Engineer: The target is a bacterial EfeO-type cupredoxin-like domain-containing protein: MGKNGFIGMALLCLAFAFNAHGEEKAFRAVPDNDGVQQVDVVGGSYFFTPKHIVVKANLPVELKVRKEPGAVPHTIVLRAPDAGIDFAVELDKEPKTVKFTPTKVGRYQFFCDKKLPFLESHREKGMFGILEVVAQ

The starting binder is a nanobody, numbered sequentially along its chain rather than by an antibody scheme: QVQLQESGGGLVQAGGSLRLSCAASGSTFRIIASGWYRQAPGKEREFVAGIFSEDLILYADSVKGRFTISRDNDTVYLQMNSLKPEDTAVYYCAAHVVDLDGGSEPQDYWGQGTQVTVSS

Computed backbone of the complex, before any changes:
């Protein structure tokens, strides 16, 4: 059993543990045998991981979205219906699947839309990311 | 075009309880989230509790376990138990509201405030 391989994944012990680069690497989805681009997305206070997602146009995308444990509620929202991307989903600890097929090359912001009155919204606190749609 | 009015404030002995209410009125509206804030003399207004739904509630650490926020339709409540002199403040209701008669953008509204005084 590769118990050290799971916990000791090189990414865990790398210099990236601080995330001090000031630049977050994009997650580039790879279409599976059915052409589906699957991406795992985790939301927390006040972030999404990955913060930058790259997908190919005109192939289906499935985002598996969840939140880290905790009492603070979060959503994932992207409103770009002209590009085939239009969703608003409440995050739970258990993953939910968001499905769409983007039809237009571009960069689209996804974000948490939670806001208590007179406090900074979660989006204003930095809870957003970029869905980049590229040509096939 | 949305008005918020608090009630239920007053004078109470330390260890006592009060229940605040906040009624919303005005144009046709939908409340997305509500909150209670308080402002003691000489201090900044501070967050006390917030509610998105019955299952999505947040409290400031200083009141957790003693205060309970709830909502019934367009009325928001704050049950305050085990009150301390340091809870003395003007309490303000607030709401994040879509005004269905105006623009579609949500806006924030303050209530008028209600005084809570906890004597030792």
């Amino acid at each position: 059993m590769g118990k050290n391989g799971f916990i000791g994944m090189a990414l865990l012990c790398l210099a990236f543990a601080f995330n001090a680069h000031g630049e977050e690497k994009a997650f580039r989805a790879v279409p599976d045998n059915d052409g589906v681009q699957q991406v795992d997305v985790v939301g927390g206070s006040y972030f999404f991981t990955p913060k930058h997602i790259v997908v190919k146009a005109n192939l289906p995308v499935e985002l598996k979205v969840r939140k880290e444990p905790g009492a603070v509620p979060h959503t994932i929202v992207l409103r770009a219906p002209d590009a085939g991307i239009d969703f608003a989903v409440e995050l739970d600890k258990e993953p939910k699947t968001v499905k769409f097929t983007p039809t237009k090359v571009g960069r689209y912001q996804f974000f948490c839309d939670k806001k208590l009155p007179f406090l900074e919204s979660h989006r204003e606190k930095g809870m957003f990311g970029i869905l980049e749609v590229v040509a096939q | 075009q949305v008005q918020l009015q608090e009630s239920g404030g007053g004078l109470v002995q330390a260890g006592g309880s009060l229940r605040l209410s906040c009624a919303a009125s005005g144009s046709t509206f939908r409340i997305i989230a509500s909150g209670w804030y308080r402002q003691a003399p000489g201090k900044e207004r501070e967050f006390v509790a917030g509610i998105f739904s019955e299952d999505l509630i947040l409290y400031a650490d200083s009141v957790k376990g003693r205060f309970t926020i709830s909502r019934d339709n367009d009325t928001v409540y704050l049950q305050m138990n085990s009150l301390k002199p340091e809870d003395t403040a003007v309490y303000y209701c607030a709401a994040h509201v879509v005004d269905l008669d105006g623009g579609s953008e949500p806006q924030d509204y303050w209530g008028q405030g209600t005084q809570v005084t906890v004597s030792s």

How does it sit?

Analyst: All structures and outcomes here are computed, and none is measured. The nanobody mainly grips the target loop from Lys114 to Leu119. Its framework residues Tyr37, Phe47 and Trp110 cover the hydrophobic stretch from Leu116 onward, while Asp108 in CDR3 pairs with the target's Lys115. CDR2 also reaches a second target loop at Val72 and Pro73. Each design is compared with the parent, meaning the best design so far.

Engineer: What do A95P and Y109D do in CDR3?

Analyst: Ala95 grazes the target's Pro117, and Tyr109 grazes its Phe118. Predicted binding is much weaker, with no reliable pose, so the parent stays. Proline may distort the base of CDR3, or aspartate may suit the hydrophobic surroundings poorly; the pair cannot separate these effects.

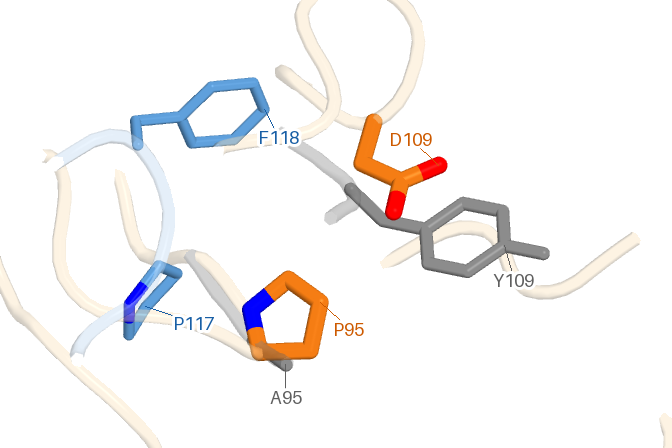
A95P and Y109D are overlaid on the parent's pose near Pro117 and Phe118, with old side chains gray, new ones orange and target residues blue. Each close-up shows one of several predicted models, with close polar atoms joined by dashes; only those that persist from model to model count as bonds in the text.

Engineer: And S34L in CDR1?

Analyst: Ser34 only brushes the target's Leu116 and Pro117. The mutation is computed to be unfavorable and is dropped. No dependable pose emerges, and such faint original contacts do not explain why.

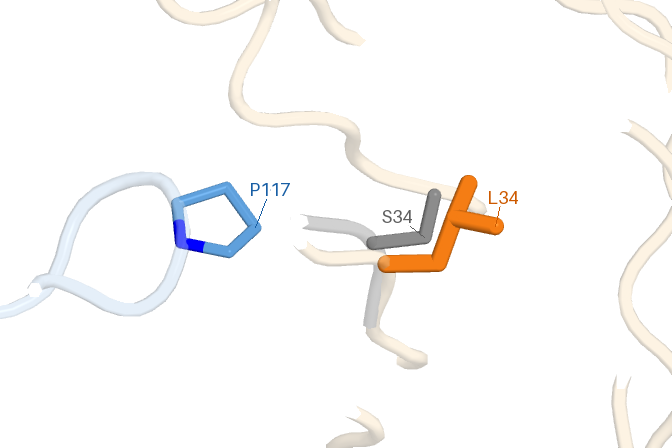
S34L is shown with the target's Pro117.

Engineer: What about L58N with D108P?

Analyst: Leu58 in CDR2 rests on the target's Val72. Asp108 makes the salt bridge to Lys115, lies against Pro117 and Phe118, and hydrogen-bonds to the Phe118 backbone. The modelled interaction gets far weaker and the pose becomes uncertain, so neither is kept. Proline cannot form a salt bridge and asparagine is less hydrophobic than leucine, so either could contribute.

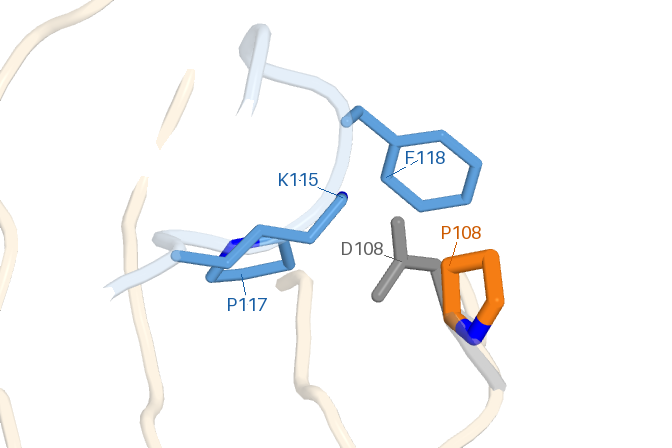
D108P is overlaid on the parent's pose beside the target's Lys115, Pro117 and Phe118.

Engineer: How does the design with A33S and F52W fare?

Analyst: Ala33 in CDR1 lightly touches target residues Lys115 to Pro117, while Phe52 in CDR2 sits against Pro73, Lys114, Lys115 and Leu116. Predicted binding is stronger, and this becomes the parent. Trp52 keeps those contacts, and both new residues hydrogen-bond to the Lys115 backbone. The hydroxyl and indole NH probably satisfy polar backbone atoms that alanine and phenylalanine side chains cannot.

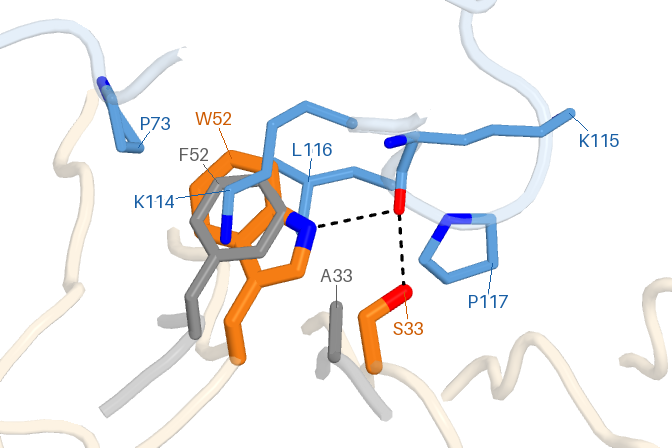
F52W and A33S are shown with the target's Pro73 and Lys114 to Pro117.

Engineer: Suppose we make S33V and A95G.

Analyst: Ser33 holds that bond to the target's Lys115, and Ala95 skims Pro117. This design is far inferior by the score, lacks a trustworthy pose and is discarded. Valine has no hydroxyl to offer, and glycine may loosen the base of CDR3, but their shares are unknown.

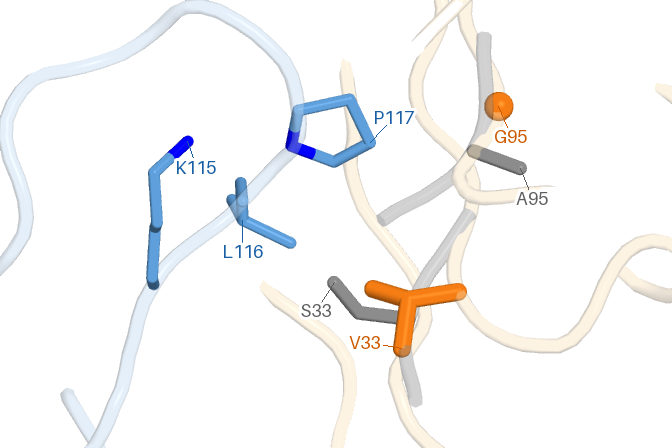
S33V and A95G are shown near the target's Lys115, Leu116 and Pro117.

Engineer: What happens with G35A and D108W?

Analyst: Gly35 in CDR1 just meets the target's Pro117, while Asp108 links Lys115 and the Phe118 backbone. Together the mutations are predicted to be very harmful, so the parent stands. The binder cannot be placed with confidence. Both add bulk near Pro117, which may crowd it, and tryptophan also removes the negative charge.

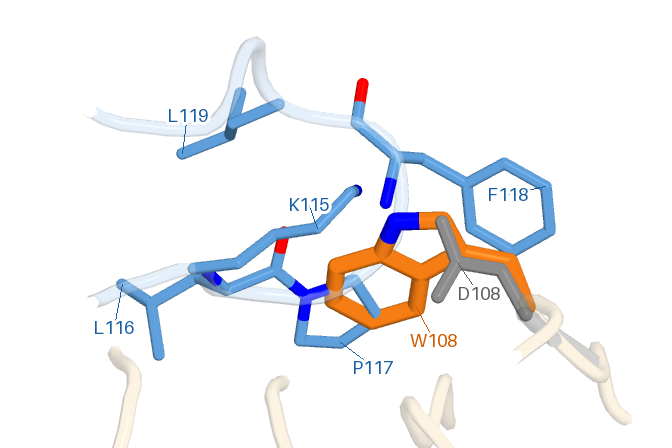
D108W is overlaid on the parent's pose beside target residues Lys115 to Leu119.

Engineer: And D108G alone?

Analyst: The same aspartate contacts to the target's Lys115, Pro117 and Phe118 are at stake. Predicted binding is much weaker, no convincing pose remains, and Asp108 is retained. Glycine cannot crowd anything, so the likely cause is loss of the acidic side chain's interactions, perhaps with added loop flexibility.

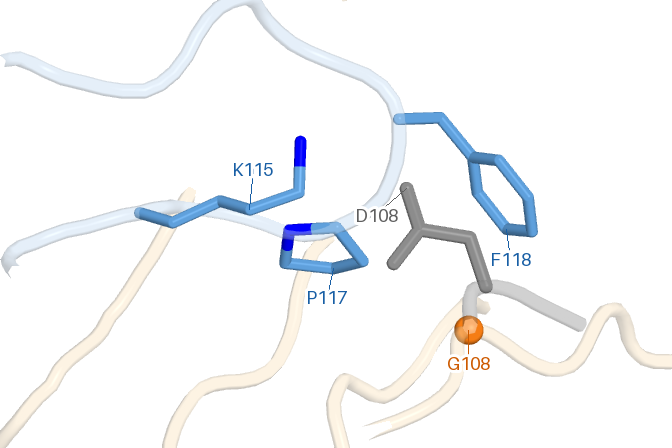
D108G is shown with the target's Lys115, Pro117 and Phe118.

Engineer: What does L56E do in CDR2?

Analyst: In the parent, Leu56 leans on the target's Pro73 and Glu90. The modelled interaction gets stronger, and Glu56 is carried forward. It still touches Pro73 but lies near the like-charged Glu90, so its own contacts do not explain the gain. Elsewhere, Trp52 picks up the target's His122 and Leu58 picks up Leu116, suggesting that CDR2 settles into a closer fit.

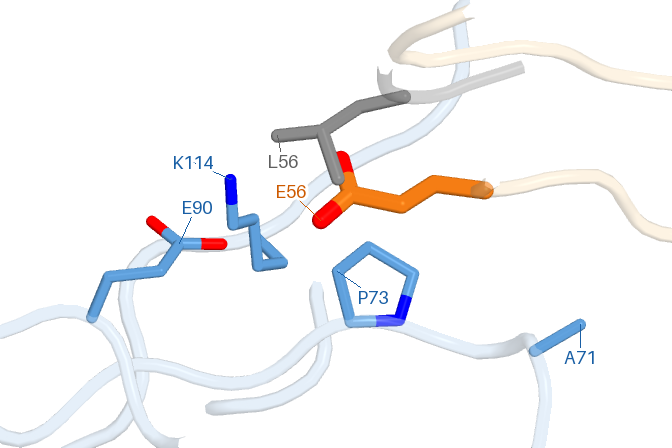
L56E is shown among the target's Ala71, Pro73, Glu90 and Lys114.

Engineer: How about G35Q with D55G?

Analyst: Gly35 has marginal contact with the target's Pro117, as Asp55 in CDR2 does with Ala71. The pair is computed to be highly unfavorable, yields no credible pose and is set aside. Position 35 may have no room for a side chain, although neither substitution there comes alone.

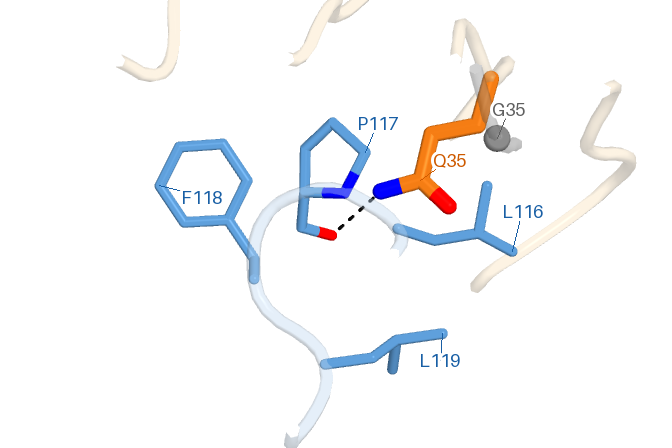
G35Q is shown beside target residues Leu116 to Leu119.

Engineer: What comes of W52V and Y109S?

Analyst: Trp52 spans the target's Pro73, Lys114 to Leu116 and His122, and bonds to the Lys115 backbone; Tyr109 hardly touches Phe118. By the score this design is far inferior, and the parent remains. Val52 reaches only Leu116, while Ser109 still grazes Phe118. The binder's Glu56 gains a hydrogen bond to His122 and leaves Glu90, but Tyr37 loses Leu119 and Phe47 loses Leu116. Valine is probably too small to bridge the two target loops, though Y109S may contribute.

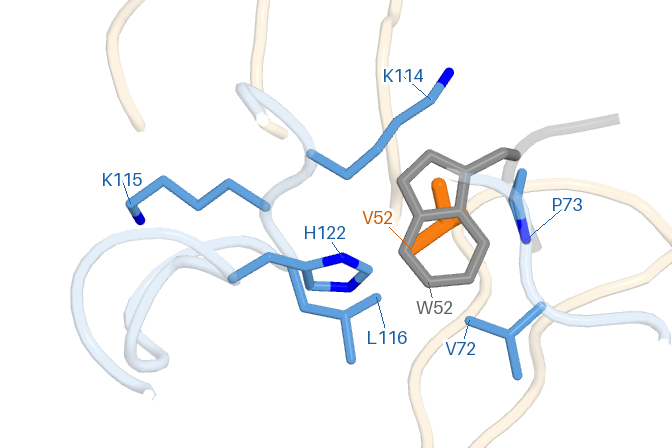
W52V is shown with the target's Val72, Pro73, Lys114 to Leu116 and His122.

Engineer: And W52F by itself?

Analyst: This reverses one earlier mutation, replacing the same broadly contacting tryptophan while leaving Ser33. Predicted binding is much weaker, so Trp52 stays. Phenylalanine keeps the target's Pro73 and Lys114 to Leu116 but loses His122 and the backbone hydrogen bond. The indole's extra reach and NH donor probably account for the difference.

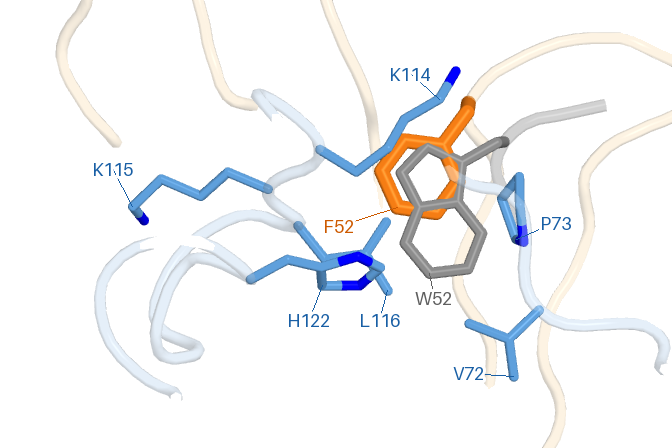
W52F is shown with the target's Val72, Pro73, Lys114 to Leu116 and His122.

Engineer: What about E54K and I57F, both in CDR2?

Analyst: Glu54 has no consistent target contact, and Ile57 merely brushes the target's Ala71. The combination is predicted to be helpful and becomes the parent. Phe57 rests on Ala71, their backbones share a hydrogen bond, and Trp52 gains Val72. The ring may help align CDR2 with that loop. Lys54 makes no steady contact, but the charge reversal could still contribute.

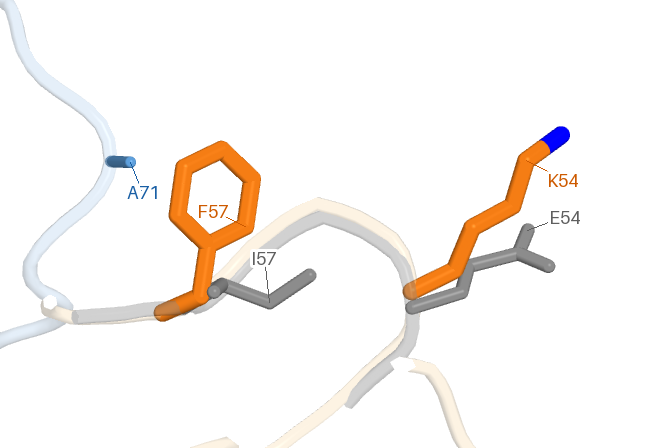
I57F and E54K are shown with the target's Ala71.

Engineer: Does H96R change anything?

Analyst: His96 in CDR3 lies against the target's Lys115 and Pro117. The mutation is predicted to be harmless, but brings no gain and is not adopted. Arginine keeps both contacts while placing a positive charge near Lys115, and Trp52 loses its backbone hydrogen bond. Retained packing may be enough here, which also suggests that tryptophan offers more than that one bond.

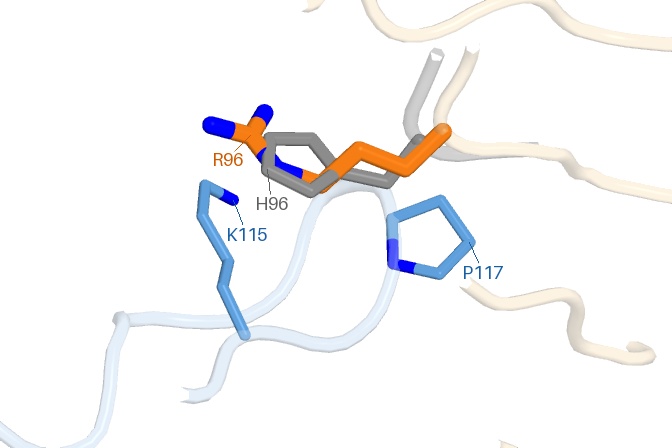
H96R is shown beside the target's Lys115 and Pro117.

Engineer: What if S34L comes with D108E?

Analyst: Ser34 skims the target's Leu116 and Pro117, and Asp108 engages Lys115, Pro117 and Phe118. Predicted binding is about the same, so the parent is unchanged. Glu108 preserves the salt bridge, packing and backbone hydrogen bond, suggesting that the carboxylate matters more than its exact reach. Leu34 remains peripheral, and Trp52 loses Val72. The contacts do not show why leucine is tolerated here but not in the starting design.

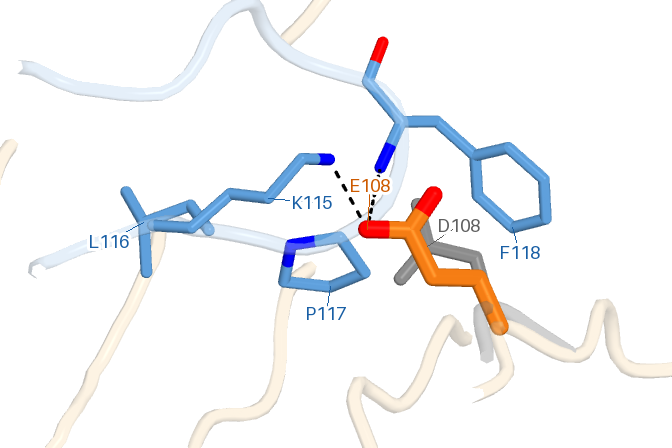
D108E is shown with target residues Lys115 to Phe118.

Engineer: How do S53G and F57I compare?

Analyst: Ser53 in CDR2 has no lasting target contact, while Phe57 has both packing and a backbone bond with the target's Ala71. The modelled interaction gets weaker, and both mutations are dropped. Ile57 scarcely touches Ala71, and Gly53 makes no steady contact. That fits a role for the ring, though glycine could also loosen CDR2.

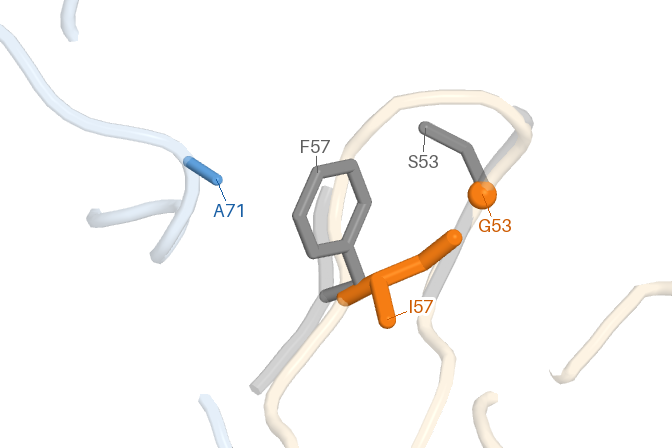
F57I and S53G are shown with the target's Ala71.

Engineer: And F57I paired with D108I?

Analyst: Phe57 holds the target's Ala71, and Asp108 holds Lys115 and the Phe118 backbone. This is computed to be very unfavorable, with no reliable pose, so the parent is kept. Isoleucine lacks both the ring and the carboxylate, so the binder probably loses support on both target loops.

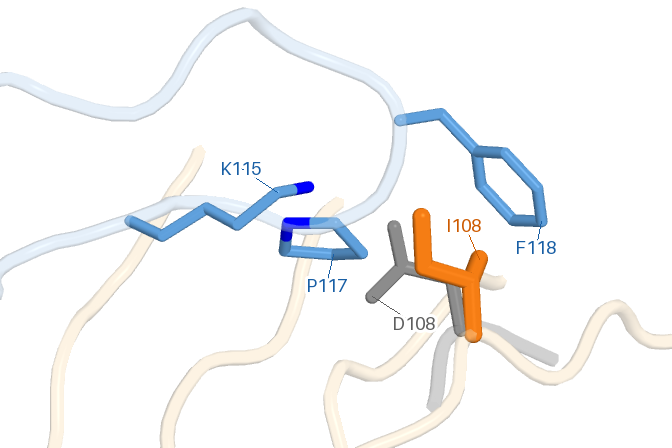
D108I is overlaid on the parent's pose near the target's Lys115, Pro117 and Phe118.

Engineer: What do F57Y and L58W do?

Analyst: Phe57 sits on the target's Ala71, and Leu58 on its Leu116. The design is inferior by the score and is not carried forward. Tyr57 keeps the packing and backbone bond, whereas Trp58 contacts Val72 instead of Leu116. That shift is a plausible cause, though tyrosine's added hydroxyl cannot be excluded.

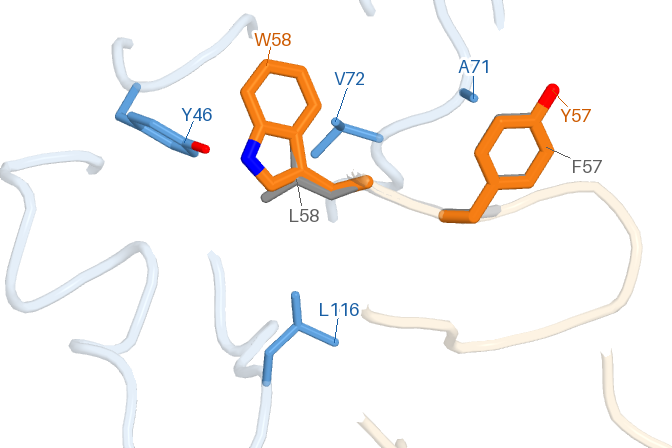
L58W and F57Y are shown with the target's Tyr46, Ala71, Val72 and Leu116.

Engineer: Which design is best overall?

Analyst: It carries A33S, F52W, E54K, L56E and I57F. Its modelled interface is confident, and predicted binding is far stronger than at the start. Its sequence is: QVQLQESGGGLVQAGGSLRLSCAASGSTFRIISSGWYRQAPGKEREFVAGIWSKDEFLYADSVKGRFTISRDNDTVYLQMNSLKPEDTAVYYCAAHVVDLDGGSEPQDYWGQGTQVTVSS

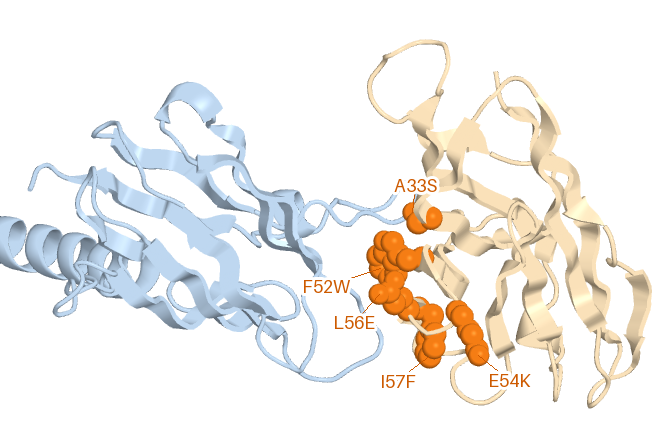
The final complex shows the target in pale blue, the binder in pale orange and side chains differing from the start as orange spheres.

Engineer: So what does this target want from a binder?

Analyst: The predictions favor a hydrophobic surface around the target's Leu116 to Leu119, with polar partners for the loop's backbone. The binder's Tyr37, Phe47, Ala94 and Trp110 supply much of that surface, though none is varied here. The clearest preferences are an acidic residue at binder position 108, pairing with Lys115 and bonding to the Phe118 backbone, and tryptophan at 52, bridging both target loops and reaching His122.

They also favor glutamate over leucine at 56, despite the target's nearby Glu90. With less certainty, because the mutations come in pairs, they favor serine at 33 for the Lys115 backbone, an aromatic ring at 57 against Ala71 and leucine at 58 against Leu116. Position 96 accepts histidine or arginine.

They argue against removing the charge at 108 or shrinking 52. Replacing Gly35 or Ala95 also looks risky on the paired evidence, so a residue with little target contact is not necessarily free to change.